# Design review: a minibinder for acyl-coenzyme A thioesterase PaaI

The target is acyl-coenzyme A thioesterase PaaI.

Target sequence: MSVGEKDKFAKHCGIELIEAGEGRAKAKMEIQPFHFNGVGIVQGGAIFTLADLTFAAASNSHDHVAVAINTNISFIKATKSGTLYAEAKEINPRGRVGSYSVTVTNDEEEVIAVFEGLAYRKF

Starting binder sequence: GKESEEKRERRRAYRLRLAREFLAEAESEEDRAELREIIAELSNPNITFKELSEIFRRLFPYMDYN

Here is the predicted structure of the unmutated complex.
Amino acid sequence: MSVGEKDKFAKHCGIELIEAGEGRAKAKMEIQPFHFNGVGIVQGGAIFTLADLTFAAASNSHDHVAVAINTNISFIKATKSGTLYAEAKEINPRGRVGSYSVTVTNDEEEVIAVFEGLAYRKF
Amino acid sequence: GKESEEKRERRRAYRLRLAREFLAEAESEEDRAELREIIAELSNPNITFKELSEIFRRLFPYMDYN
Repeated sequence: MSVGEKDKFAKHCGIELIEAGEGRAKAKMEIQPFHFNGVGIVQGGAIFTLADLTFAAASNSHDHVAVAINTNISFIKATKSGTLYAEAKEINPRGRVGSYSVTVTNDEEEVIAVFEGLAYRKF
Repeated sequence: GKESEEKRERRRAYRLRLAREFLAEAESEEDRAELREIIAELSNPNITFKELSEIFRRLFPYMDYN
């Protein structure tokens, strides 16, 4: 398996990592028809995938591997066009368990979803 | 400062180790070429934090983050 394509689903969704480092990350996803659910709005799973990738980039942006142990997402506003942006921020920089907050917004900077993740830091 | 220099070196060394591991397992010439370029960049002991962040963004697709 090519190591450069580990997260095949995120790649298929068109998620692009914009920046990452020091416990922070930003990513985006241009909305396409294949993202839609049965009622014509973006699938919660696609929004989750965007937020989860952004969380993974932030939590793995130090000198160690970090793996997710718990995640939670709340869907705030339905969306069906434009680009979604995710921004992850590290809450606590030290310790075995790291907490991360990810906010998903649209082109108008309206909140689409909020995501919380806990990562186990493998020192 | 000294703390910042130590952090930069830890980032550089860790990412260099990862890039070498990914190169050893790479199955395409496109991935090998990218990883060789990353390794060359990480071999500079004066690499900046900005460059390290960009390298991390380029390495992330190769990582298993589960």

All structures here are computer models, and every effect on binding is predicted from their interfaces rather than measured.

## Trial 1: Y62S

Of the parent sequence and the Y62S variant, the better predicted binder is the parent, by far. Y62, in the binder's third helix, packs against the target's V3 and G4, in a loop near its N-terminus. With serine, the model cannot place the binder reliably. Serine keeps a hydroxyl but loses the ring, which suggests that the ring's broad surface matters.

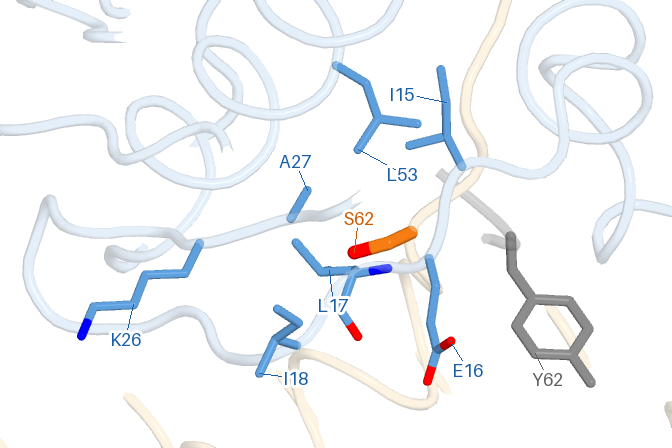
Y62S laid onto the parent's pose, with the old side chain in gray, the new one in orange and target residues, including L17, I18 and L53, in blue. Each close-up shows one of several predicted models, with close polar atoms joined by dashes; the description keeps to bonds found in a majority of the models.

## Trial 2: Y62A

Predicted binding strength for the Y62A variant is far lower than for the parent sequence. Again, no dependable pose emerges. Alanine is nonpolar and suits helices, so serine's polarity alone is unlikely to explain the previous result. Both residues are probably too small to cover the target's V3 and G4.

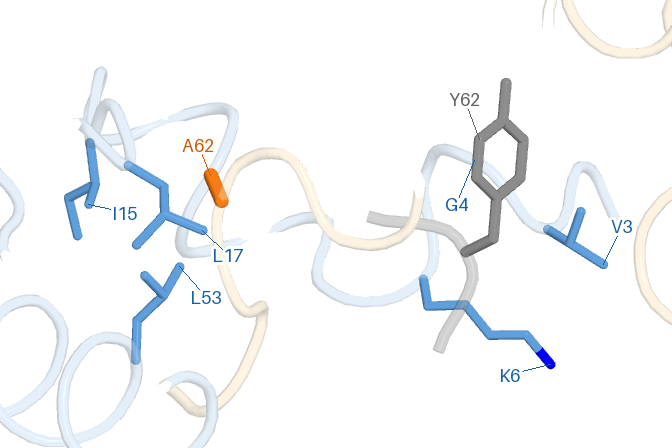
Y62A laid onto the parent's pose, with target residues including V3, G4 and K6.

## Trial 3: E25V

With E25V in place, the binder is expected to roughly match the parent sequence. E25, in the binder's first helix, only grazes the target's M1 and V3, and valine makes no consistent contact. The position appears to contribute little, and the edit is not kept.

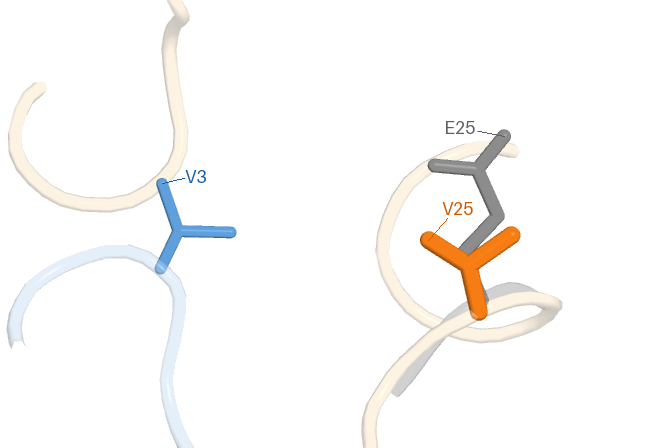
E25V with the target's V3.

## Trial 4: F60N

Against the target, the F60N variant is predicted to perform worse than the parent sequence. F60, in the binder's third helix, rests on a hydrophobic patch formed by the target's strand residue L17 and helical L53, A56 and A57. Asparagine retains only the L17 contact, and a small polar amide probably covers this greasy surface poorly.

Nearby, the binder's Y62 loses the target's V3, and the binder's Y65 replaces M63 in packing against the target's N60.

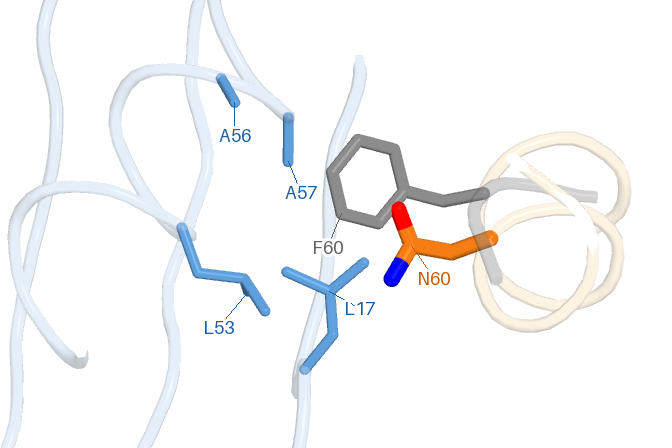
F60N with the target's L17, L53, A56 and A57.

## Trial 5: N66Q

For the N66Q variant, the predicted affinity holds about steady. The binder's terminal N66 has no stable partner, while the longer glutamine hydrogen-bonds to the target's D7. The binder's P61 also gains packing on the target's E5, but its Y62 loses the target's V3. These changes may offset each other, and the parent sequence stays.

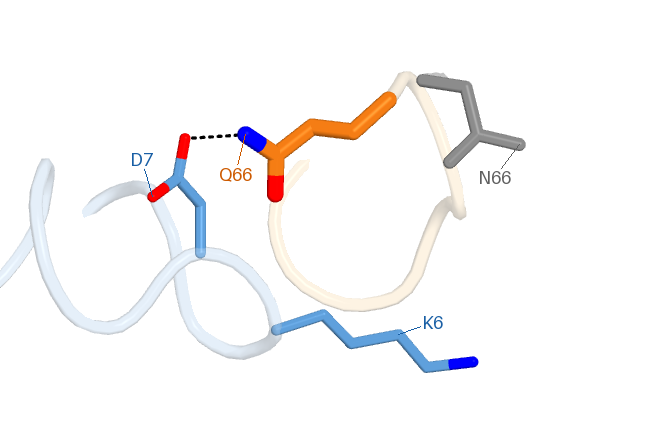
N66Q with the target's K6 and D7.

## Trial 6: Y14I/F22Y

Between the parent sequence and the Y14I/F22Y variant, the prediction favors the parent. Both positions lie in the binder's first helix, where Y14 packs on the target's loop residues D63 and H64, and F22 brushes the target's V3. The variant's pose is too uncertain to assign contacts. Losing the flat ring at position 14 is a plausible cause, but the two edits cannot be separated.

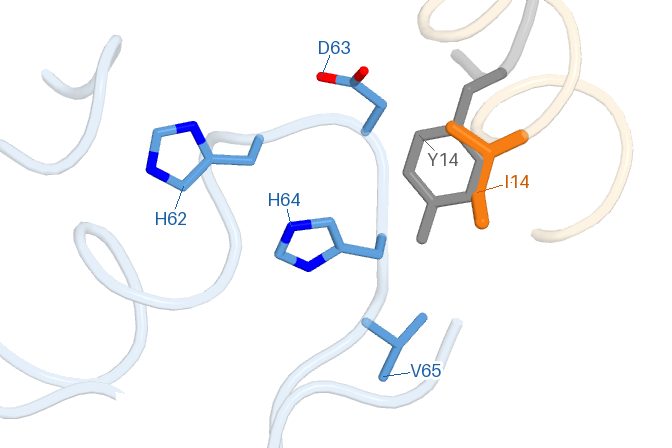
Y14I with the target's H62, D63, H64 and V65.

## Trial 7: Y62H

Computed binding strength for the Y62H variant is far below that of the parent sequence. As with serine and alanine, the model finds no trustworthy pose, so not just any ring will do. Histidine is smaller and more polar than tyrosine, whose larger, more hydrophobic face seems better suited to the target's V3 and G4.

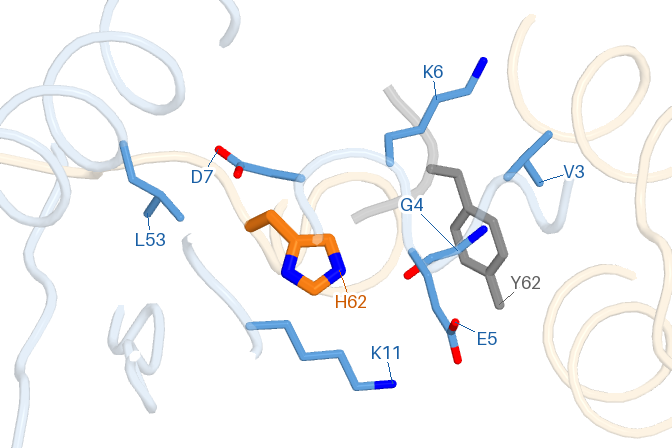
Y62H laid onto the parent's pose, with target residues including V3, G4 and E5.

## Trial 8: Y14H/E27T

With Y14H/E27T in place, the binder is predicted to be about level with the parent sequence. H14 preserves tyrosine's packing on the target's D63 and H64. In a binder loop, E27 only skims the target's M1 and S2, whereas T27 packs on M1 and hydrogen-bonds to the S2 backbone.

However, the binder's R11 loses its salt bridge to the target's D63, so gains and losses may cancel. The pair is not carried forward.

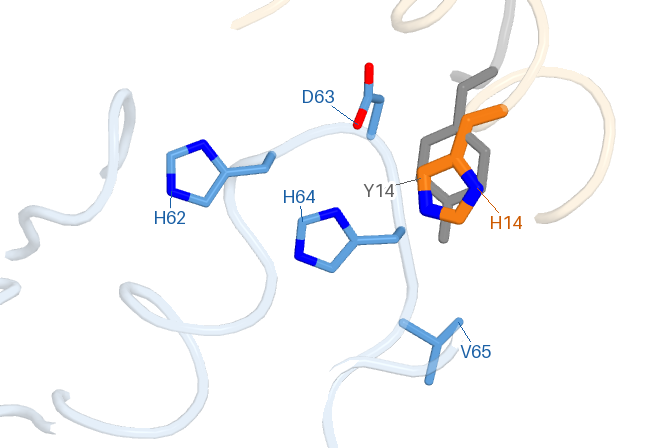
Y14H with the target's H62, D63, H64 and V65.

## Trial 9: E27F

The E27F variant performs worse against the target than the parent sequence in the prediction. Phenylalanine turns glutamate's glancing contact with the target's M1 and S2 into packing on M1. The contacts do not explain the decline, though a chain terminus is often mobile and may be a poor anchor for a large hydrophobic group.

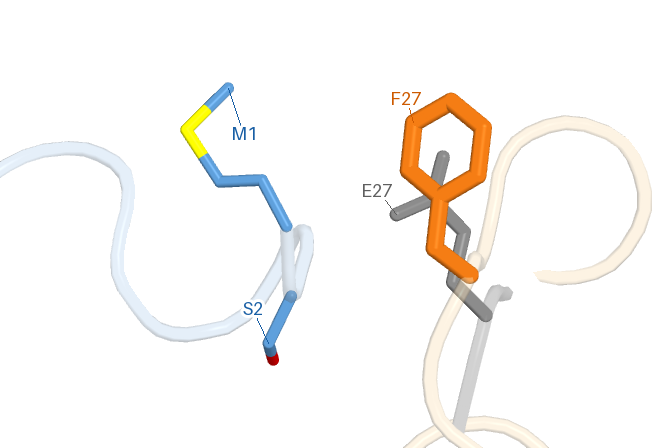
E27F with the target's M1 and S2.

## Trial 10: R11Y

For the R11Y variant, the predicted affinity improves. R11, in the binder's first helix, forms salt bridges with the target's E22 and D63, hydrogen-bonds to its H62, and packs on H62 and D63. Tyrosine gives up the salt bridges but keeps the hydrogen bond and the packing.

A rigid ring may fit this target loop better than a flexible, charged chain, and exposed salt bridges often contribute little because water competes for the charges. The variant becomes the parent sequence.

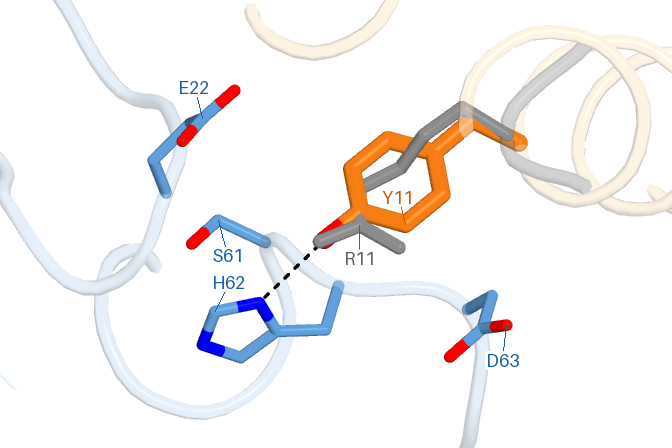
R11Y with the target's E22, S61, H62 and D63.

## Trial 11: Y14H

Of the parent sequence and the Y14H variant, the better predicted binder is the variant. Histidine again packs on the target's D63 and H64, and the binder's R10 now packs on D63 too. The smaller ring may let neighboring side chains settle closer to the loop.

This edit brought no net gain alongside R11 and T27, so its value seems to depend on context. The parent sequence now carries R11Y/Y14H.

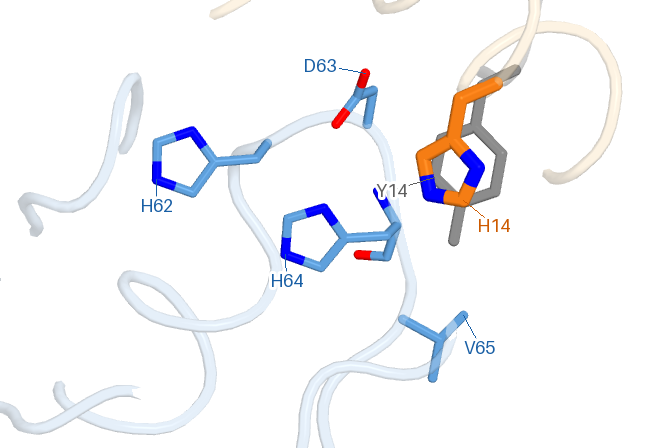
Y14H with the target's H62, D63, H64 and V65.

## Trial 12: D64I/N66Q

Modelled binding strength for the D64I/N66Q variant is lower than for the parent sequence. In the binder's tail, D64 lightly touches the target's K6, while isoleucine finds no lasting partner. N66, which in this parent hydrogen-bonds to the target's D7, becomes a glutamine that merely grazes the target's L53.

The binder's P61 loses its backbone hydrogen bond with the target's K6, and its Y65 loses both the bond to the target's D7 and packing on A56. Although the binder's R57 gains hydrogen bonds to the target's L17 and I18 backbone, a loosened tail probably outweighs them. Neither edit can be blamed alone.

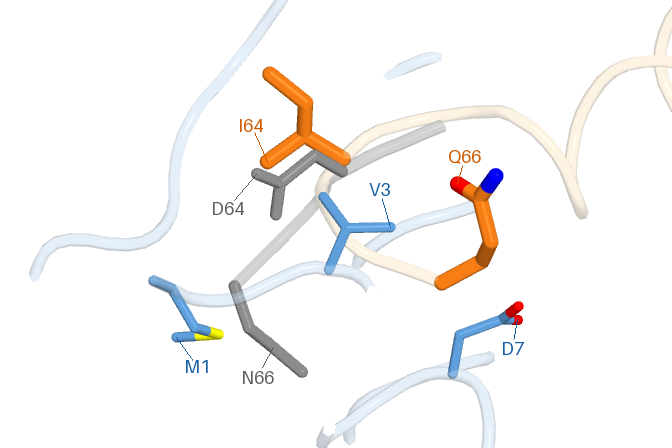
D64I/N66Q with the old binder laid onto the new pose, showing the target's M1, V3 and D7.

## Trial 13: Y11R

With Y11R in place, the binder is predicted to fall far short of the parent sequence. Arginine regains the salt bridge to the target's E22 and still packs on its H62, but loses tyrosine's hydrogen bond to H62 and packing on D63. A new bond from the binder's R57 to the target's L17 backbone does not compensate. Close contact with the target's H62 and D63 appears more valuable here than charge pairing.

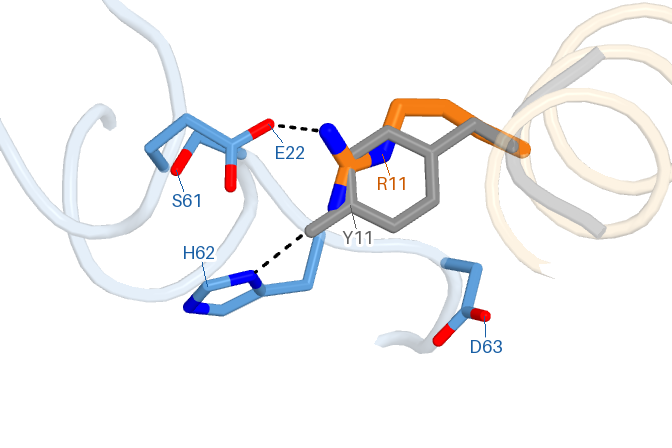
Y11R with the target's E22, S61, H62 and D63.

## Trial 14: Y11V/P61S

Against the target, the Y11V/P61S variant is expected to do worse than the parent sequence. V11 packs on the target's D63 but no longer engages its H62. At the end of the binder's third helix, S61 loses proline's backbone hydrogen bond with the target's K6 and only skims G4, E5 and K6.

The binder's K7 also loses its salt bridge to the target's E22, and its R15 loses the bond to the target's H62 backbone. The binder's S53 and R57 gain bonds to the target's backbone at A20 and L17, respectively. Valine's short reach, the loss of proline's rigidity or both could explain the decline.

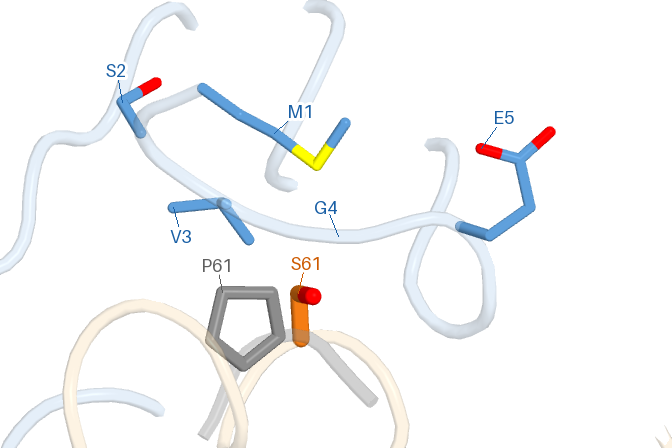
P61S with the target's M1, S2, V3, G4 and E5.

## Trial 15: Y11N

For the Y11N variant, the computed affinity declines sharply. Tyrosine's hydrogen bond and packing give way to faint contact with the target's S61, H62 and D63, and a new bond from the binder's S53 to the target's A20 backbone does not make up for it. Asparagine can form hydrogen bonds, but it probably lacks the reach and surface needed here.

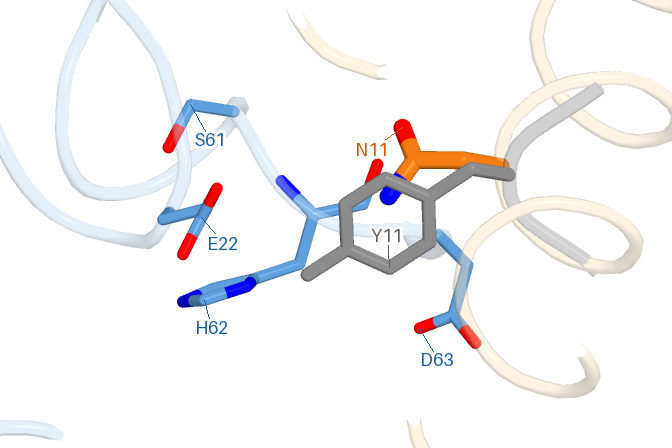
Y11N with the target's E22, S61, H62 and D63.

## Trial 16: R57V/N66Q

Between the parent sequence and the R57V/N66Q variant, the prediction favors the variant. In the binder's third helix, R57 packs on the target's L17 and I18, while valine packs on L17 and E19. Q66 gives up asparagine's hydrogen bond to the target's D7 and just touches its D52.

A compact hydrophobic residue may suit the target's strand, and N66Q alone was about neutral earlier. That was on a different parent, however, so the gain cannot be assigned to R57V. Both edits are kept.

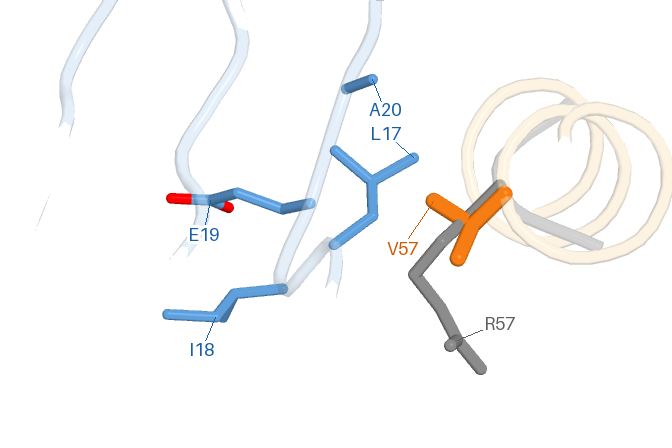
R57V with the target's L17, I18, E19 and A20.

## The resulting design

The best design overall is R11Y/Y14H/R57V/N66Q. It has a confidently modelled interface and is predicted to bind far better than the starting sequence.

Final binder sequence: GKESEEKRERYRAHRLRLAREFLAEAESEEDRAELREIIAELSNPNITFKELSEIFVRLFPYMDYQ

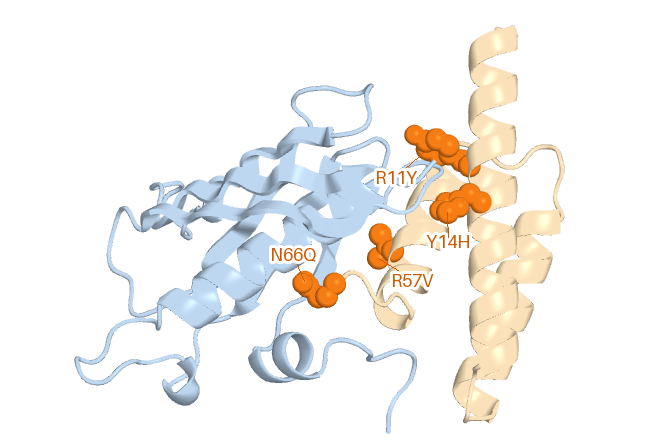
The final complex, with the target in pale blue, the binder in pale orange and the side chains that differ from the start as orange spheres.

## What this target wants from a binder

Along the target's loop from S61 to H64, the predictions favor rings on the binder's first helix: tyrosine at position 11, which both packs and hydrogen-bonds, and with it histidine at 14. Positive side chains surround them, though none was edited. The binder's K7 and R10 pair with the target's E22 and D63, and its R15 bonds to the loop's backbone.

On the binder's third helix, the predictions favor large aromatic side chains, with F60 on the target's L17, L53, A56 and A57, and Y62 on its V3 and G4. The binder's untested F56 packs on the target's A20, A57, N60 and S61. Valine fits at binder position 57, though it was tried only together with N66Q. The binder's P61 and Y65 hold the target's K6 and D7, and seem worth preserving.

The predictions disfavor small or more polar replacements at binder positions 60 and 62, arginine or short side chains at 11, and phenylalanine at 27. Y14I/F22Y, D64I/N66Q and Y11V/P61S are also disfavored as pairs. An added contact at the edge of the interface, or a salt bridge gained at the cost of packing, is no assurance of better predicted binding.